The target is a bacterial PilT protein domain protein.

Target sequence: MLVLDAGAFLAVERGDRSVVALVKRERLAGRPPVTHGGVVAQVWRGGRGRQAGVAHLLAGVTVTPLTDALGRRAGMLLARSGQSDAIDAAVVCLAADGDDILTSDPDDLHMLAQVASIHVELIPV

Starting binder sequence: GMRETLDELFEIVLALVERYFDNPDFDEAYALFERVESAGDNGDEAAVRRYAAQGKAVFKEVVAQ

Backbone model:
Amino acid sequence: MLVLDAGAFLAVERGDRSVVALVKRERLAGRPPVTHGGVVAQVWRGGRGRQAGVAHLLAGVTVTPLTDALGRRAGMLLARSGQSDAIDAAVVCLAADGDDILTSDPDDLHMLAQVASIHVELIPV
Amino acid sequence: GMRETLDELFEIVLALVERYFDNPDFDEAYALFERVESAGDNGDEAAVRRYAAQGKAVFKEVVAQ
Repeated sequence: MLVLDAGAFLAVERGDRSVVALVKRERLAGRPPVTHGGVVAQVWRGGRGRQAGVAHLLAGVTVTPLTDALGRRAGMLLARSGQSDAIDAAVVCLAADGDDILTSDPDDLHMLAQVASIHVELIPV
Repeated sequence: GMRETLDELFEIVLALVERYFDNPDFDEAYALFERVESAGDNGDEAAVRRYAAQGKAVFKEVVAQ
């Protein structure tokens, strides 16, 4: 399964066509990519200008609610790792062993994944 | 004007992306929309008008199917 952080959305906003192509491939395989509401908060600015790319990518992904349960899991990951980015921590918490994370910060998310004891591939954007 | 044309086409894209995300004909229309945005970035009003008219026509055909 493919998990997206904000960097994936910003890449599409910059005109990177490979992200939407990858999302379409995962959907065709029956694995709709996922993100969470915190990532949407990082990237959505009302749809003006080039936000069509963000809207386009959002239409192809499942946005998971940032629930109390997910928030508590992310908070524990921050505590164990000494990191402070709650949105990145929640992205890692969406992933399981064998998942891929599409990110502009592969080193940061790699560290979080190691503390979470999950084996993920970090795909840079 | 050029800004109004871009805003109109953007609203059409927003209304359609969720329903037609997997439709190959929508992909073609979306590629035309990307050309409109690029032309707008370059200040090329004639290209904006031309590609926007093409994009609207293709979007109409997608919806009519």

All structures and changes in binding described here come from computational assessment of predicted interfaces, and none is measured.

The first design makes two substitutions in the binder, Glu18Met and Tyr30Leu. Glu18, in helix 1, rests against target Ala59, and Tyr30, in helix 2, against target His56. This binder is predicted to underperform the starting design, which remains the current lead. No reliable bound arrangement emerges. Leucine may cover the histidine less well than an aromatic ring does, but either change could be responsible.

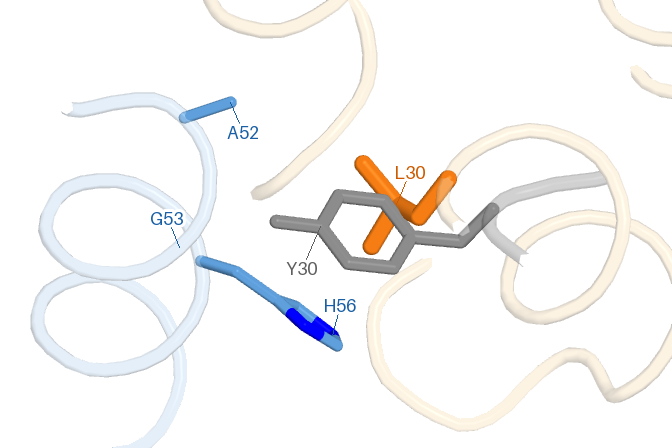
Tyr30Leu near target Ala52, Gly53 and His56, with the old side chain in gray, the new one in orange and target residues in blue. Throughout, dashed lines are the polar contacts of just the one model drawn; the discussion ignores those that don't recur across predictions.

Glu34Arg and Glu37Val both alter helix 2, where Glu34 forms a salt bridge with target Arg17 and Glu37 grazes target Gly49, Arg50 and Ala52. Together they sharply reduce predicted binding, and the binder cannot be placed with confidence. Removing two acids and adding a positive charge probably suits this arginine-rich surface poorly.

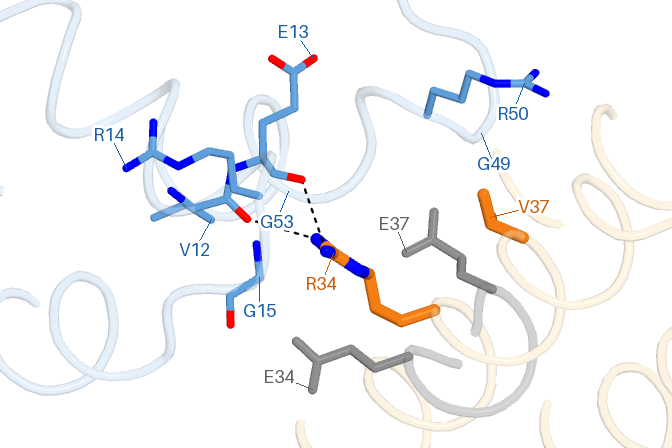
Glu34Arg and Glu37Val, with target residues including Arg14, Gly49 and Arg50.

Next come Glu37Trp and Asp41Ala. Binder Glu37 lightly touches the region around target Arg50, while Asp41, one turn along helix 2, pairs with that arginine's charge. With both in place, the modelled binder appears to underperform the current lead. Its position on the target is uncertain, and the lost salt bridge or the bulk of tryptophan could explain the decline.

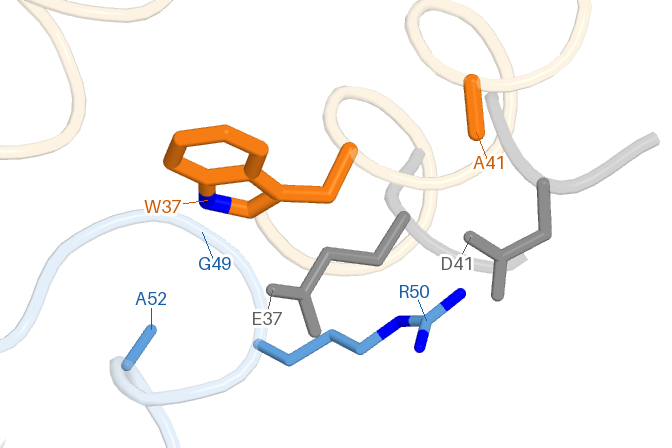
Glu37Trp and Asp41Ala beside target Gly49, Arg50 and Ala52.

Phe10Glu replaces a helix 1 ring that lies against target Gly47, Gln51 and Ala52. Following this substitution, the binder is expected to bind much more tightly, and it becomes the current lead. Glu10 hydrogen-bonds to the backbone of target Arg50 and Gln51. Elsewhere, binder Val17 gains contact with target Ala55, and binder Glu37 forms a salt bridge with target Arg50. A flexible side chain may fit this loop better than a rigid ring, letting both helices settle, so the benefit need not come from the new hydrogen bonds.

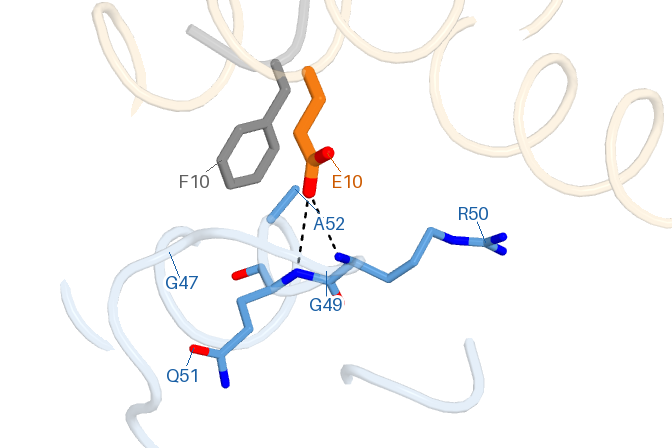
Phe10Glu beside target Gly47, Arg50, Gln51 and Ala52.

Val17Tyr and Phe21Tyr are tried together. Val17, in helix 1, contacts target Ala55, His56 and Ala59. Phe21, in the following loop, nestles among target Val20, Val23, Lys24, Arg27, His56, Ala59 and Gly60, and makes a backbone hydrogen bond to that lysine. The pair amounts to a large downgrade in predicted binding. No dependable complex results, perhaps because the space between these target helices cannot take extra bulk or a buried hydroxyl.

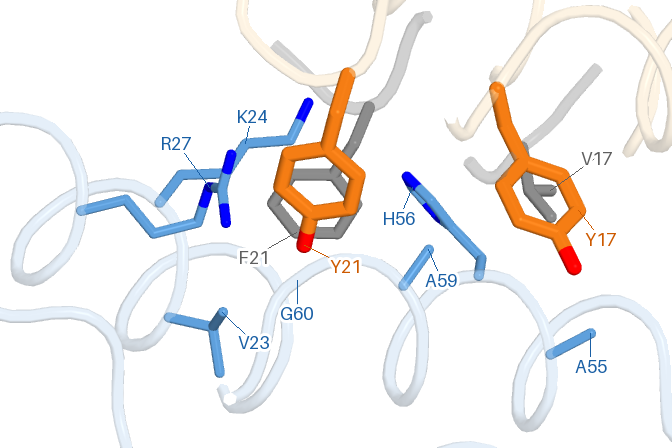
Val17Tyr and Phe21Tyr among target Val23, Lys24, Arg27, Ala55, His56 and Ala59.

Tyr30Asn and Asp41Leu change two helix 2 contacts. In the current lead, Tyr30 leans on target His56 and hydrogen-bonds to the backbone of target Gly53, while Asp41 pairs with target Arg50. The computed effect on target engagement is a large reduction, with no trustworthy placement of the binder. Asparagine lacks the ring's broad surface and leucine cannot form a salt bridge, so both may contribute.

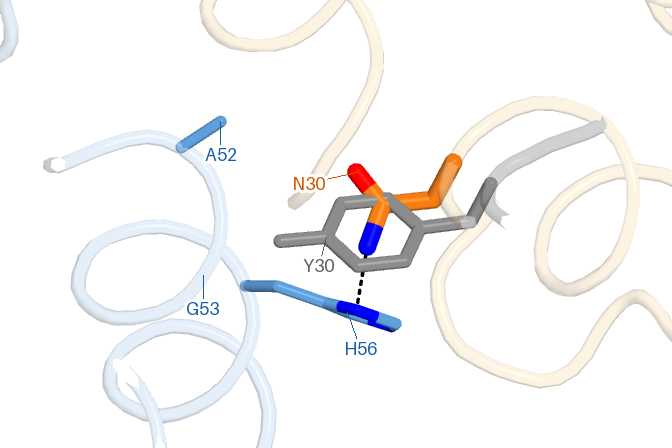
Tyr30Asn near target Ala52, Gly53 and His56.

Asp27Ile acts alone on a residue early in helix 2 that forms a salt bridge with target Lys24. On assessment, the binder is predicted to fall far behind the current lead. Its bound position is unresolved, but the single change suggests that an acid beside this lysine matters and that a branched hydrocarbon is a poor replacement.

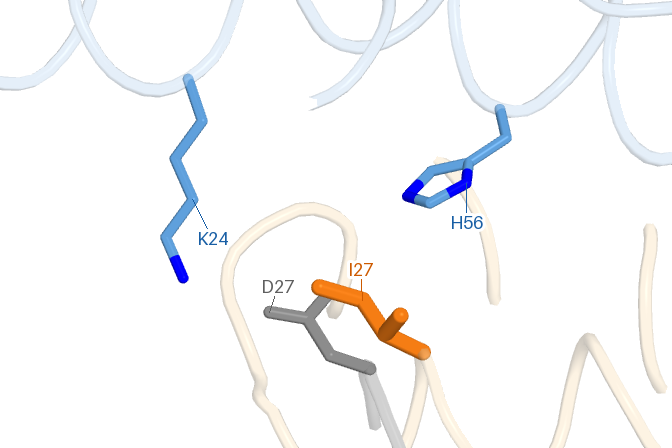
Asp27Ile with target Lys24 and His56.

Phe21Ile exchanges the binder's loop ring, seated between two target helices, and Asp41Glu lengthens the acid paired with target Arg50. In this binder, the two reduce predicted binding. Ile21 reaches only target His56 and Ala59, and Glu41 finds no lasting partner. Binder Val13 picks up target Ala52, but binder Glu10 and Glu37 lose their links to target Gln51 and Arg50, respectively. Isoleucine probably underfills the pocket, and keeping the charge at position 41 does not preserve its salt bridge here.

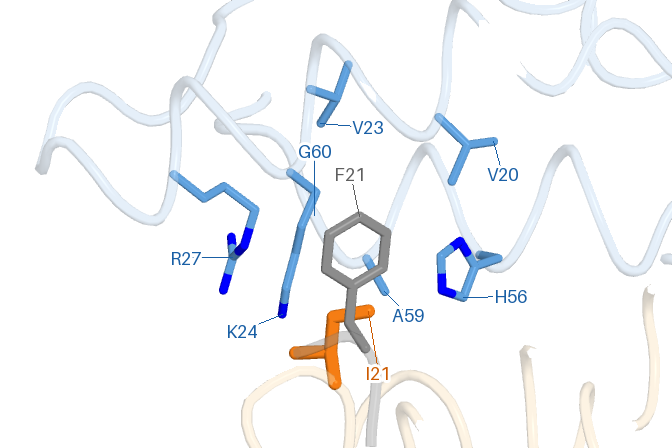
Phe21Ile among target Val20, Val23, Lys24, Arg27, His56 and Ala59.

Leu14Phe enlarges a helix 1 residue that brushes target Gly47, Ala52 and Ala55, while Tyr30Leu replaces the binder's contact with target Gly53 and His56. With these in place, the modelled binder appears far weaker than the current lead. It has no well-defined position on the target. Crowding at binder position 14 and loss of the ring at 30 are both plausible causes.

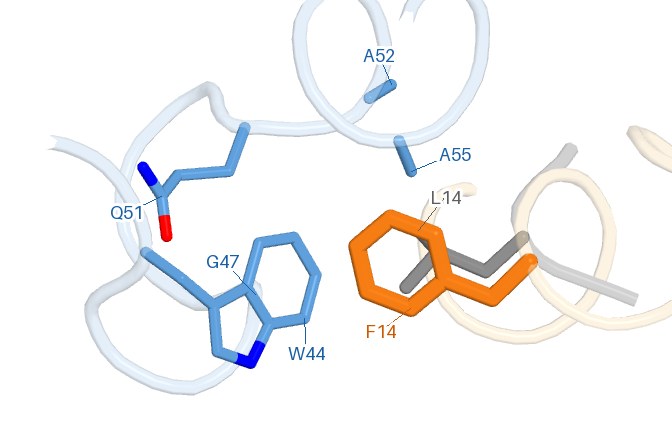
Leu14Phe near target Trp44, Gly47, Ala52 and Ala55.

Phe21His and Phe33Val alter two binder rings, the first in the pocket around target Val23 and Ala59, the second on helix 2 against target Ala52. After these changes, the binder is expected to bind much less tightly, and no convincing complex is found. Histidine is more polar than phenylalanine and valine is shorter, so hydrophobic packing may suffer at both sites.

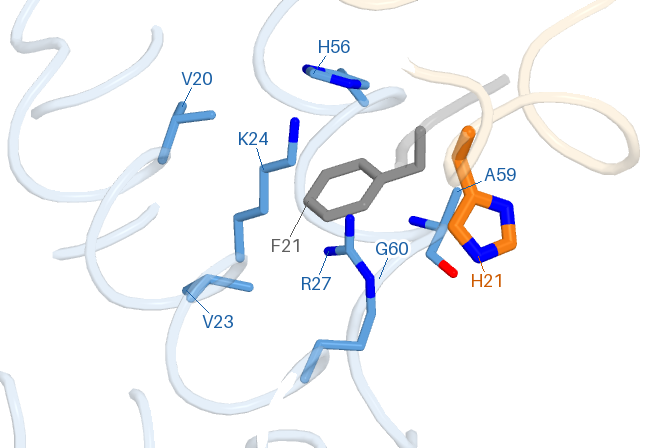
Phe21His among target Val20, Val23, Lys24, His56 and Ala59.

Asp25Leu, in helix 2, and Lys60Ala, in helix 3, replace binder residues with no persistent target contact. They count as an upgrade to predicted binding, and both join Glu10 in the current lead. Neither new residue engages the target, although binder Glu10 adds a hydrogen bond to the backbone of target Ala52 and binder Leu14 settles against target Gly47. Leucine and alanine both favor helices, so an indirect effect on the binder's shape is possible.

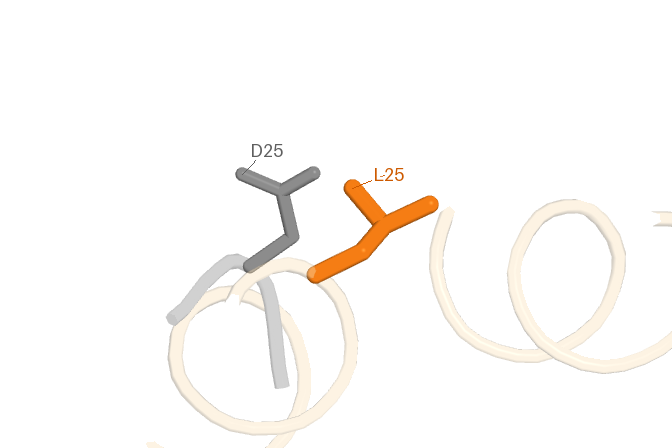
Asp25Leu, with no target residue close enough to be drawn.

Glu10Leu removes the helix 1 acid that now hydrogen-bonds to the backbone of target Arg50, Gln51 and Ala52. Computed target engagement is comparable to that of the current lead, which keeps Glu10. Leu10 lies against target Arg48 and Ala52, while binder Leu14 and Val17 lose their packing with target Gly47 and Ala55, respectively. Nonpolar contact can apparently stand in for the hydrogen bonds, suggesting that the earlier gain here owes much to removing phenylalanine.

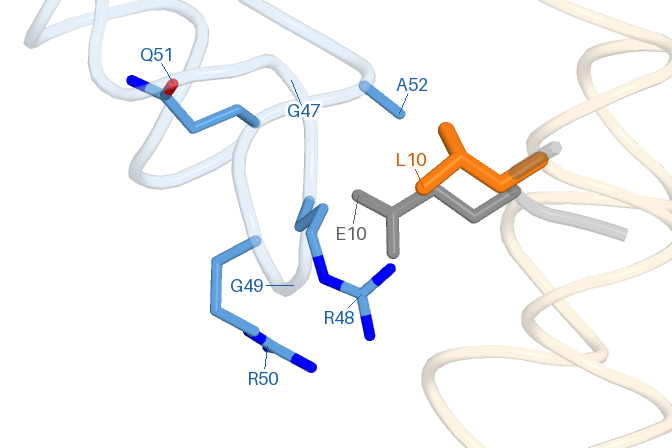
Glu10Leu beside target residues Gly47 through Ala52.

Arg35Glu reverses a helix 2 charge that has no regular partner on the target. The binder is predicted to perform like the current lead, and the substitution is not kept. Glu35 only skims target Arg17, probably too loosely for the opposite charges to add much.

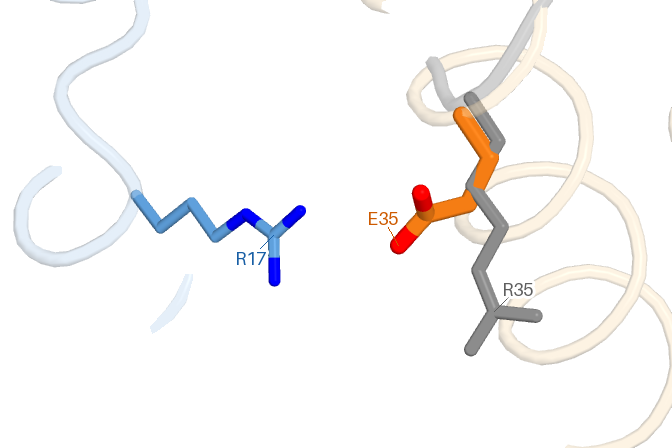
Arg35Glu near target Arg17.

Leu14Ser puts a small polar side chain in helix 1, where leucine sits against target Gly47. In this binder, it greatly reduces predicted binding. Ser14 makes just a glancing contact with target Ala55. Glycine has no side chain to offer, so the binder probably has to supply the nonpolar volume that fills this spot.

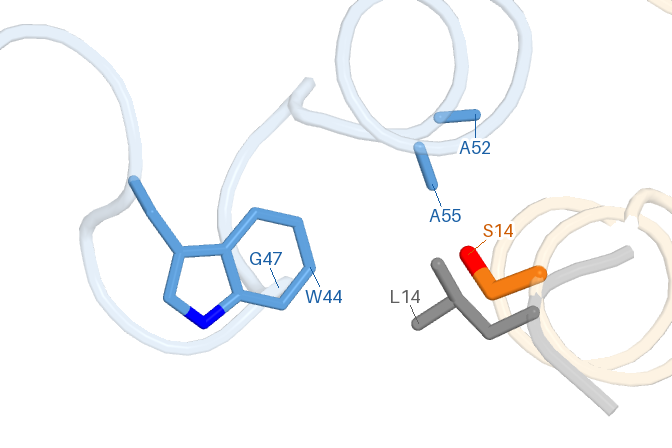
Leu14Ser near target Trp44, Gly47, Ala52 and Ala55.

Val17Ala and Phe21Ile shrink the binder residues that cover target Ala55, His56 and Ala59 and fill the adjoining pocket. With both in place, the modelled binder appears to trail the current lead by a wide margin. Ala17 scarcely reaches valine's partners, and Ile21 holds only target Lys24. Binder Leu14 shifts from target Gly47 to Ala55, binder Val13 meets target Ala52, and binder Glu10 loses its bonds to target Gln51 and Ala52. The missing volume seems to disturb the seating of helix 1.

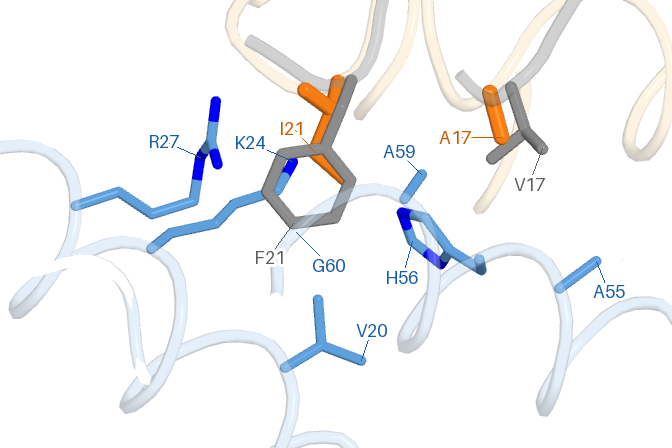
Val17Ala and Phe21Ile among target Val20, Lys24, Ala55, His56 and Ala59.

Gly40Tyr, in helix 2, accompanies Tyr51Phe, in helix 3. Neither original binder residue touches the target consistently. Following these substitutions, the binder is expected to bind more tightly, and both enter the current lead. Tyr40 brushes target Arg50 and binder Leu6 now rests against it, while Phe51 stays off the interface. Binder Glu10 gives up its bonds to target Gln51 and Ala52. Better enclosure of the arginine, or a steadier helix without glycine, may help, though neither substitution is tested alone.

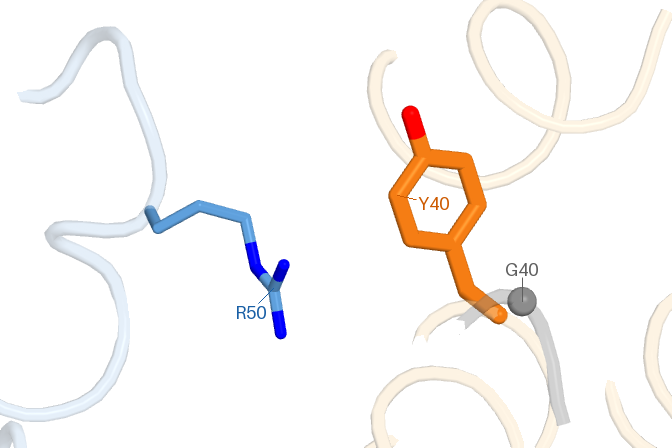
Gly40Tyr near target Arg50.

Glu37Gln neutralizes a helix 2 acid that forms a salt bridge with target Arg50. This is a downgrade to predicted binding. Gln37 retains only a faint contact with the arginine. Because the two side chains are nearly the same size, charge is the likely difference.

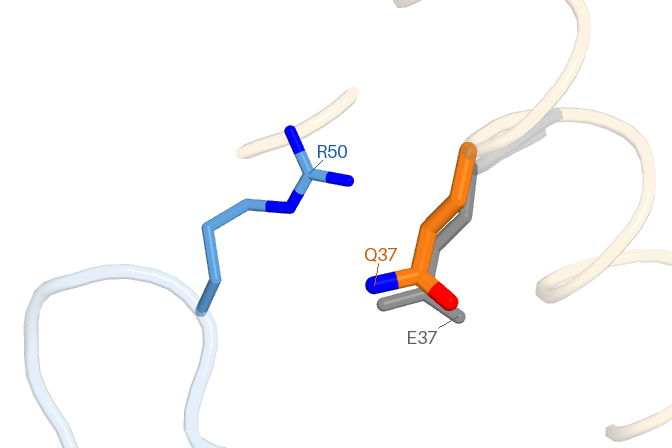
Glu37Gln beside target Arg50.

Asp22Trp and Asp41Gln replace two binder acids, one in the loop paired with target Arg27 and one in helix 2 paired with target Arg50. Computed target engagement drops steeply relative to the current lead. Trp22 spreads over target Lys24, Arg27 and Leu28, but Gln41 has no stable contact. Binder Val17 loses target Ala59 and binder Phe21 loses target Arg27, although binder Glu10 regains target Gln51 and Ala52. The added contacts apparently cannot make up for two salt bridges and the disturbed packing.

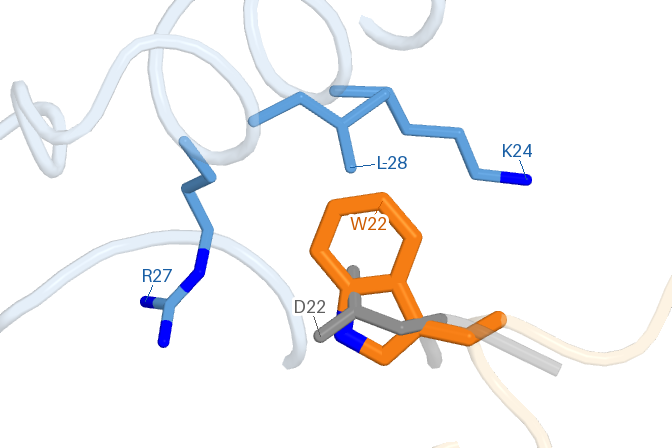
Asp22Trp beside target Lys24, Arg27 and Leu28.

Phe26Tyr and Tyr30Leu change helix 2 residues facing target His56, which Phe26 touches lightly and Tyr30 more fully. The binder is predicted to underperform the current lead by a large margin. Both new residues contact the histidine, and binder Glu37 adds packing with target Arg50, but binder Leu6 loses that arginine and binder Phe21 loses target Val20. Every design lacking Tyr30 fares worse, hinting that its ring matters, although each also carries a second change.

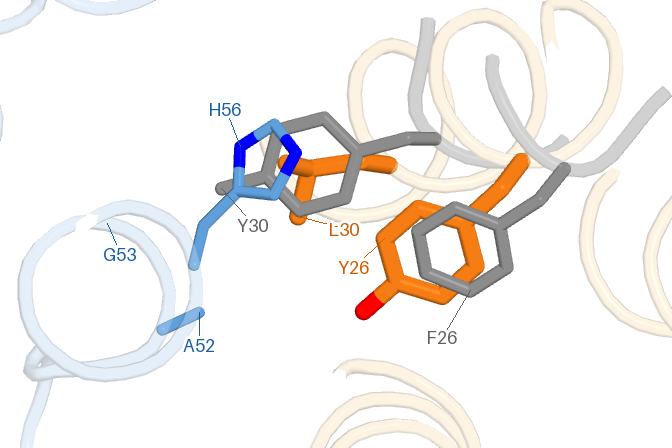
Phe26Tyr and Tyr30Leu near target Ala52, Gly53 and His56.

The best design overall carries Phe10Glu, Asp25Leu, Gly40Tyr, Tyr51Phe and Lys60Ala. Its interface is modelled with confidence, and its predicted binding is far better than that of the starting design.

Final binder sequence: GMRETLDELEEIVLALVERYFDNPLFDEAYALFERVESAYDNGDEAAVRRFAAQGKAVFAEVVAQ

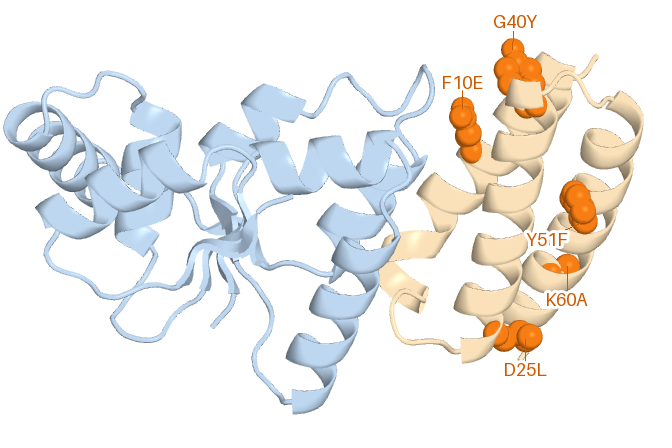
The whole final complex, with the target in pale blue, the binder in pale orange and side chains that differ from the start as orange spheres.

Against this target, the predictions favor a closely fitted nonpolar center. Binder Phe21 fills the pocket between the target helices bearing Val23 and Ala59, Val17 covers target Ala55, His56 and Ala59, and Leu14 meets target Gly47. From binder helix 2, the rings of Tyr30 and Phe33 lie on target His56 and Ala52, respectively. Designs that shrink, enlarge or add polarity to these side chains all lose predicted binding, although only Leu14Ser isolates one position.

Around that center, the predictions favor acids facing the target's basic residues: binder Asp22 with target Arg27, Asp27 with target Lys24, Glu34 with target Arg17, and Glu10, Glu37 and Asp41 with target Arg50, all salt bridges in the final complex. Single substitutions support Asp27 and Glu37 most directly. Binder position 10 accepts leucine about as well as glutamate, and paired changes at or beyond the edge of the interface can also help. What the predictions disfavor is phenylalanine at position 10, a small polar residue at 14, and trading paired acids for neutral or positive side chains, while an extra acid without a close partner brings no clear gain.